# Reading a minibinder's interface with a DUF503 protein

The target is a DUF503 domain-containing protein from Savagea; the sequence shown may be one domain of it.

Target sequence: MIVSYECTFFIPAVHSLKAKRSIVQRMVQRARQRYNVSVSEVDFQDVWQRATIAVVAVSETKAVAEREVERVLALFESEVEWELTELVKDYF

The starting binder is a 93-residue minibinder: DDEDDDDEDDLRFAKAQLKKHEEKPDTFDRKIRKYAKKADKADDDDDELKRLLKKLEKLERLLKVVEGLAEQIKKHIDIFAKILKEKKKKKSH

Predicted structure:
């Protein structure tokens, strides 16, 4: 089973592209270290205050894969300055 | 000595991470083939065909994310291995 969330965030406190890329990369690496997911920024890479992050889990069961992806979403939402504006869920 | 053990643990951890990720593309390939077969059977059903083609497009995009991470881990393993070889040369005299 493959579970994918594409999460779009607004990050209003960021005022440079370098700062945005640094903050996003730190969270992507944290998710990779803590959970069994494939994670990457997939849209708005050249935009200061927006990021779309794909979070992908592969497991024998949907329940296990979805749990990993939900944990990553919760990690991202724990950042006070990150506002979730769009969430697209896919199951394969 | 303790620093060398930490570097060996980092390399071992990175290799274990690669094992988790290196087979994920095969799962994607199997799913892509499965959905492609369903799309071939659904050519008389426009709504089902559109749904299946959208799933295939998504799977191909997500495969790039999965392959990219596996490649990053491979690069980290190469870096850690080079660092360990250089540290062993300095200590061996």
């Amino acid at each position: 089973m493959i579970v994918s969330y594409e999460c779009t965030f607004f990050i209003p406190a960021v005022h440079s592209l370098k700062a945005k890329r640094s903050i996003v990369q730190r969270m992507v690496q944290r998710a990779r270290q803590r959970y069994n997911v494939s994670v990457s920024e997939v849209d708005f890479q050249d935009v200061w205050q927006r990021a779309t992050i794909a979070v992908v889990a592969v497991s024998e069961t949907k329940a296990v894969a979805e749990r990993e992806v939900e944990r990553v979403l919760a990690l991202f939402e724990s950042e006070v300055e990150w506002e979730l504006t769009e969430l697209v869920k896919d199951y394969f | 000595d303790d620093e060398d053990d930490d570097d060996e643990d980092d390399l071992r951890f990175a290799k274990a991470q690669l094992k988790k990720h290196e087979e994920k593309p095969d799962t994607f390939d199997r799913k892509i083939r499965k959905y492609a077969k369903k799309a071939d059977k659904a050519d008389d059903d426009d709504d089902e065909l559109k749904r299946l083609l959208k799933k295939l497009e998504k799977l191909e995009r997500l495969l790039k994310v999965v392959e990219g991470l596996a490649e990053q881990i491979k690069k980290h393993i190469d870096i850690f291995a080079k660092i360990l070889k250089e540290k062993k040369k300095k200590k061996s005299h």

The site is mostly a face of the target's strands, including I2, S4, E6, S38, V56, V58, D90 and F92, bordered by loop residue N36 and helical R32. The binder meets it with helices 1 and 2. All structures and binding outcomes here are computed, not measured.

## 1. K55L and K58E

Would the K55L/K58E variant bind better or worse than the starting design? Far worse, by prediction. Both helix 2 lysines touch target F92; K55 also hydrogen-bonds to the target's Y91 backbone, and K58 forms a salt bridge with its D90. Leucine cannot make that hydrogen bond and glutamate could repel D90, but the variant cannot be placed reliably enough to check.

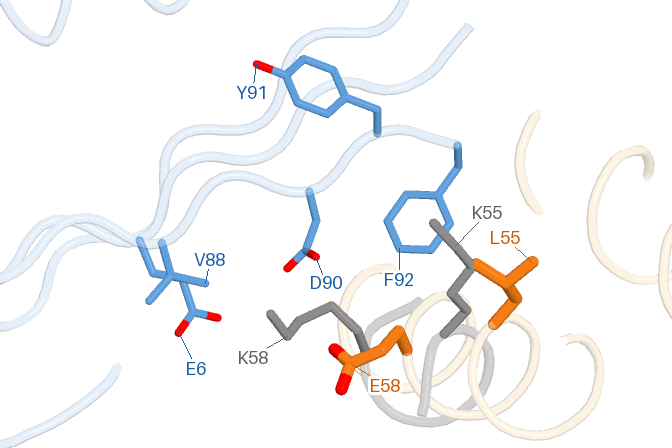
K55L and K58E near target D90, Y91 and F92, with old side chains gray, new ones orange and target residues blue. Dashes in these pictures mark polar contacts in a single prediction; the description keeps to bonds found in a majority of the models.

## 2. F28N and L62Q

Do F28N and L62Q compromise recognition of the target? Yes, predicted recognition suffers badly. Binder F28, on helix 1, covers target I2 and V56, while L62, on helix 2, covers S4, V56 and F92. Polar amides probably suit this largely greasy surface poorly, though the variant's position is too uncertain to show new contacts.

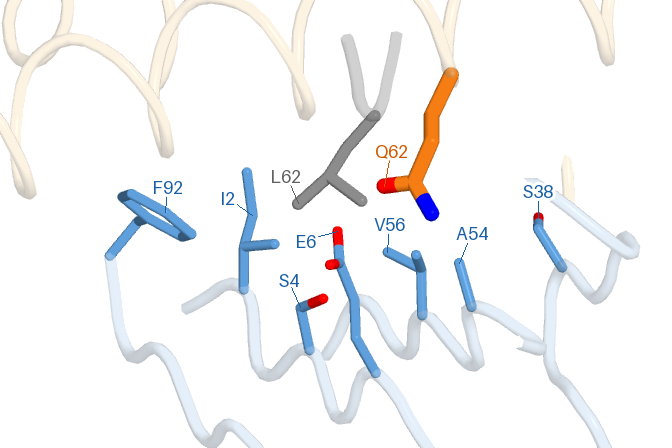
L62Q near target S4, V56 and F92, with the variant laid onto the earlier design's pose.

## 3. F13N and F80L

What verdict would you give F13N with F80L? Favourable; predicted binding goes up. Neither binder position, on helices 1 and 2 respectively, touches the target consistently before or after, so the contacts do not explain the gain. Both substitutions carry forward into the current lead.

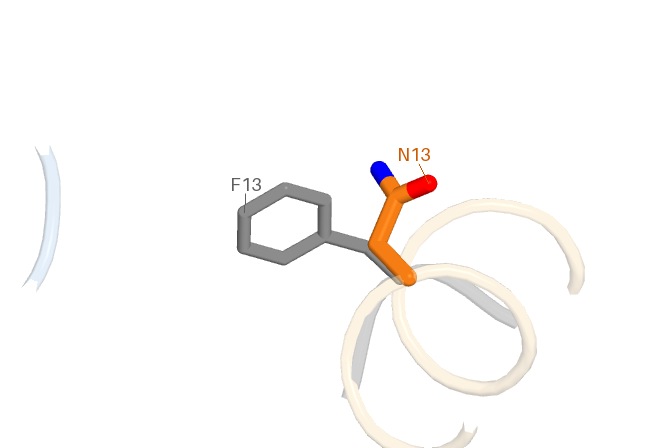
F13N, with no target residue close enough to be drawn.

## 4. K58E and L69D

Would K58E with L69D bind better or worse than the current lead? Worse, in the model. On helix 2, D69 keeps leucine's contacts with target R32 and S38, adding a salt bridge to R32 and a hydrogen bond to the V39 backbone. However, binder Q72 loses its bond to R32, and E58 puts negative charge beside target E6 and D90, where lysine made salt bridges. That repulsion plausibly outweighs the additions.

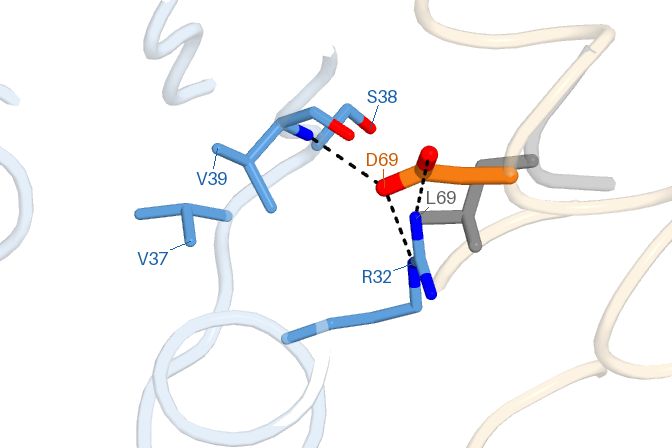
L69D beside target R32, S38 and V39.

## 5. K24W

Does K24W compromise recognition? Yes, computed recognition declines. On helix 1, lysine hydrogen-bonds to target N36 and touches V58. Tryptophan spreads across N36, V37, S38, A57 and V58 but gives up the hydrogen bond, and binder K58 and V65 lose contact with target E6 and S38 respectively. Broader coverage apparently does not repay those losses.

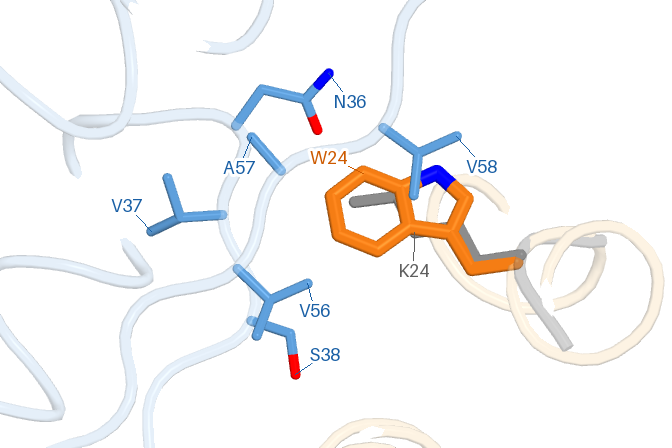
K24W among target N36, V37, S38, A57 and V58.

## 6. L69T

What is your verdict on L69T? Favourable; modelled binding rises. Threonine keeps leucine's contacts with target R32 and S38 and hydrogen-bonds to the V39 backbone, so a small hydroxyl-bearing side chain seems to suit this strand edge. Binder H21 also gains hydrogen bonds to the target's V37 backbone and S38, although the R61 salt bridge to target E6 and the Q72 bond to R32 disappear. T69 joins the current lead.

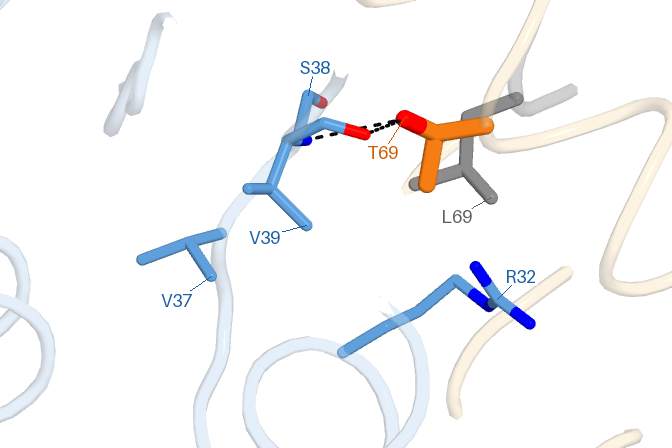
L69T beside target R32, S38 and V39.

## 7. K31R and Y35D

Would K31R with Y35D bind better or worse? Worse than the current lead, the prediction says. On helix 1, arginine still touches target F92 but loses lysine's contact with I2 and its hydrogen bond to the F92 backbone. Aspartate drops the contact that binder Y35 made with F92. Either substitution could be responsible, since both loosen the hold on this corner.

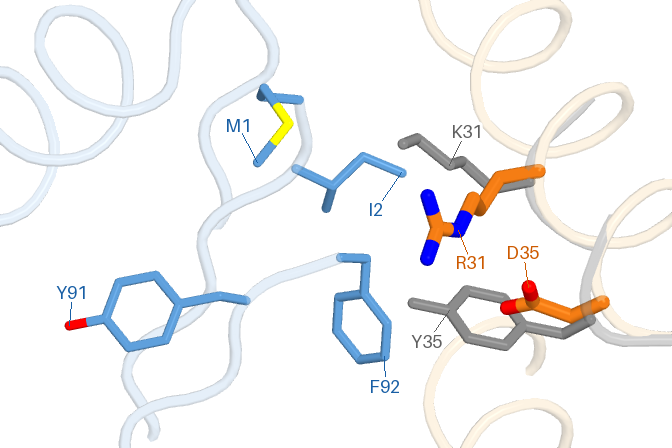
K31R and Y35D near target I2 and F92.

## 8. L62Y

Does L62Y compromise recognition? No, predicted recognition is about the same. Tyrosine preserves leucine's contacts with target S4, V56 and F92 and adds hydrogen bonds to E6 and D90. Meanwhile, target E6 swaps its salt bridge from binder K58 to R61. The ring appears to fit, but its new bonds bring no clear gain, and L62 stays.

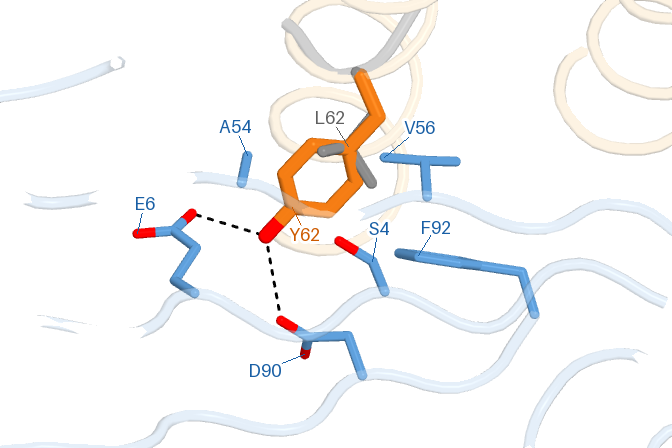
L62Y among target S4, E6, V56, D90 and F92.

## 9. H21V and V65F

How would you judge H21V with V65F? Strongly unfavourable; expected binding falls sharply. On helix 1, valine forfeits histidine's hydrogen bonds to target V37 and S38, only grazing the latter. On helix 2, F65 extends beyond target S38, V39 and S40 to V42, A54 and V56, while binder L62 loses V56. Lost bonds, crowding or both may be the cause.

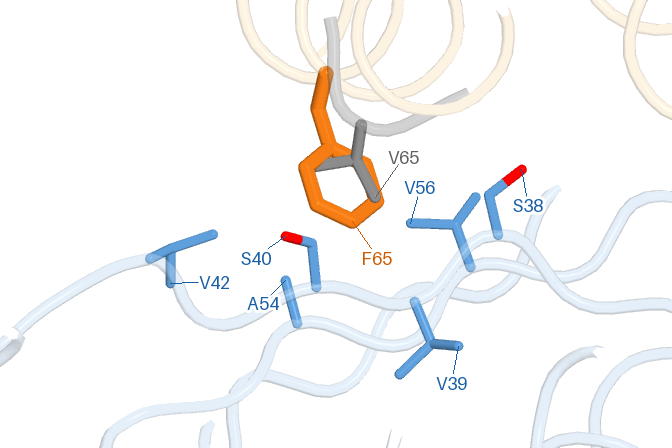
V65F over target S38, V39, S40, V42, A54 and V56.

## 10. F28V and L59F

Would F28V with L59F bind better or worse than the current lead? The prediction is worse. The smaller V28 hardly reaches target I2, while F59, on helix 2, touches F92 just as leucine did. Binder T27 also loses I2, and H21 loses its hydrogen bonds, suggesting that helix 1 sits less snugly.

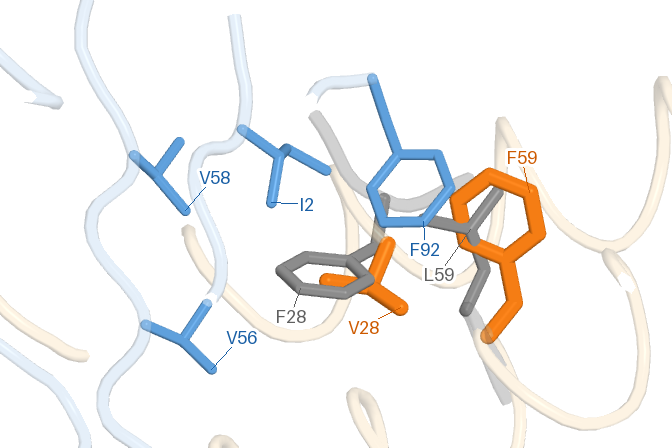
F28V and L59F near target I2, V56 and F92.

## 11. K55M and L59A

Do K55M and L59A compromise recognition? Yes, and the modelled loss is large. Methionine keeps lysine's contact with target F92 but drops the hydrogen bond to the Y91 backbone. Alanine only brushes F92, where leucine rested against the ring. Thinner hydrophobic cover is a plausible cause, though neither substitution is tested alone.

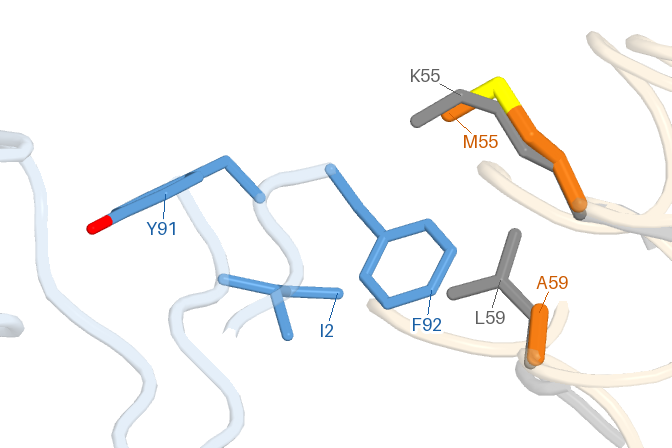
K55M and L59A near target Y91 and F92.

## 12. H21Q and K55N

What verdict would you give H21Q with K55N? Favourable; computed binding improves. Glutamine preserves histidine's hydrogen bonds to the target's V37 backbone and S38. Asparagine still touches target F92 without bonding to Y91, so that bond appears dispensable. Binder K24 gains a hydrogen bond to S38 and R61 replaces K58 in pairing with E6, while K31 loses its bond to F92. The credit cannot be divided, and both substitutions enter the current lead.

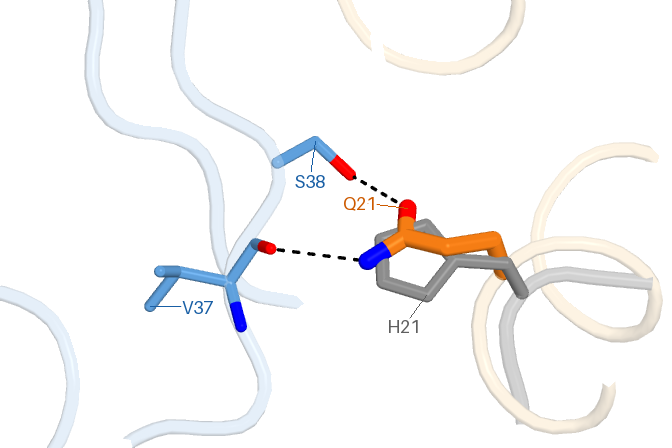
H21Q beside target V37 and S38.

## 13. Y35N and L62P

Would Y35N with L62P bind better or worse? Worse than the current lead, by prediction. Both binder positions lose contact with target F92, as does N55, although proline still touches S4 and V56. Uncovering F92 probably costs binding, and proline may also distort helix 2.

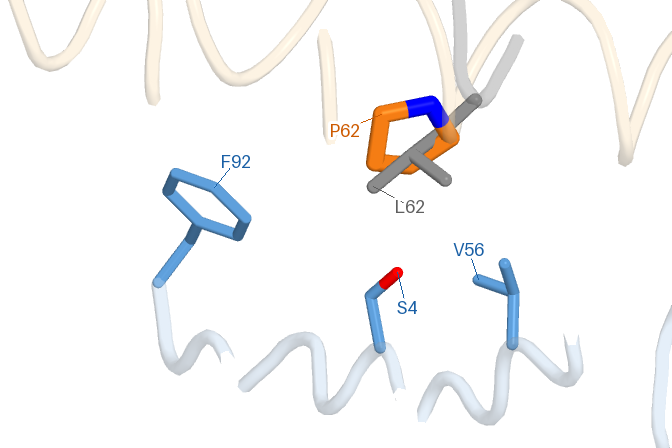
L62P near target S4, V56 and F92.

## 14. L62Y and K90E

Do L62Y and K90E compromise recognition? No, modelled recognition is essentially unaffected. Tyrosine again keeps leucine's contacts and hydrogen-bonds to target E6 and D90. Binder position 90, on helix 2, makes no lasting target contact with either charge. The current lead is kept.

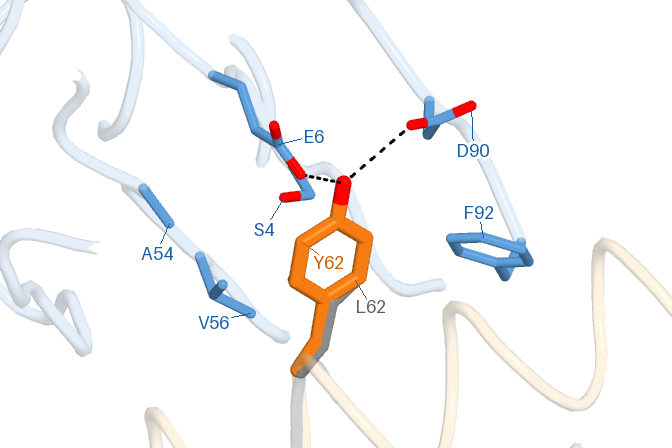
L62Y among target S4, E6, V56, D90 and F92.

## 15. Y35K and K58L

What is your verdict on Y35K with K58L? Very unfavourable; predicted binding drops steeply. The binder gives up an aromatic ring that touched target F92 and the positive charge that paired with D90. Both losses could matter, but no dependable arrangement emerges to show what the replacements do.

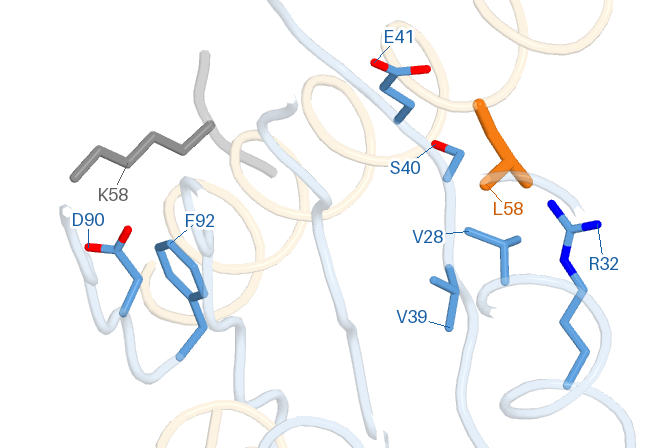
K58L with target residues including D90 and F92, the variant laid onto the earlier design's pose.

## 16. Q72A

Would Q72A bind better or worse than the current lead? Neither; the prediction is about the same. On helix 2, glutamine lies against target R32, which alanine scarcely reaches. That contact seems to contribute little, though binder K31 regaining its bond to the F92 backbone may compensate. Q72 stays.

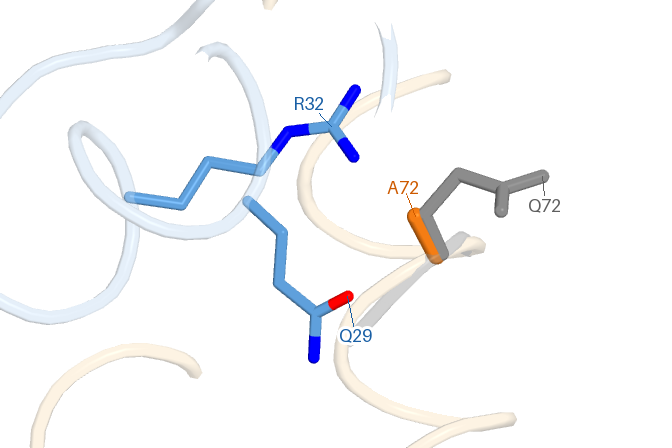
Q72A near target Q29 and R32.

## What this target wants

The best design is variant 12, carrying F13N, H21Q, K55N, L69T and F80L. Its interface is modelled with confidence, and it is predicted to bind far better than the start.

Final sequence: DDEDDDDEDDLRNAKAQLKKQEEKPDTFDRKIRKYAKKADKADDDDDELKRLLKNLEKLERLLKVVEGTAEQIKKHIDILAKILKEKKKKKSH

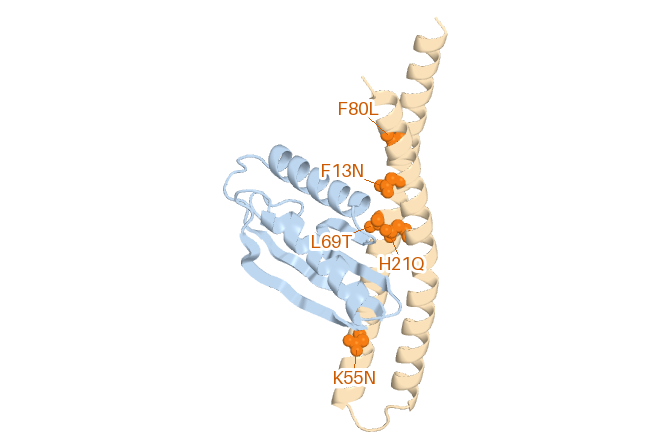
The final complex, with the target pale blue, the binder pale orange and side chains that differ from the start as orange spheres.

The predictions favour hydrophobic cover for target I2, V56 and F92, supplied by binder F28, Y35, L59 and L62, with help from K31. Tyrosine serves about as well as leucine at 62. Beside target E6 and D90, they favour positive side chains, as in binder K58 and R61. Along target N36 to V39, they favour hydrogen-bonding partners, namely binder K24, Q21 and T69, with a compact V65 nearby.

They weigh against shrinking the hydrophobic residues or replacing them with small polar ones, removing the positive charge at binder position 58, putting proline at 62, and adding bulky rings at 24 or 65. Most of these warnings come from paired substitutions, so individual blame remains uncertain; only K24W shows on its own that touching more of the target can still lower predicted binding.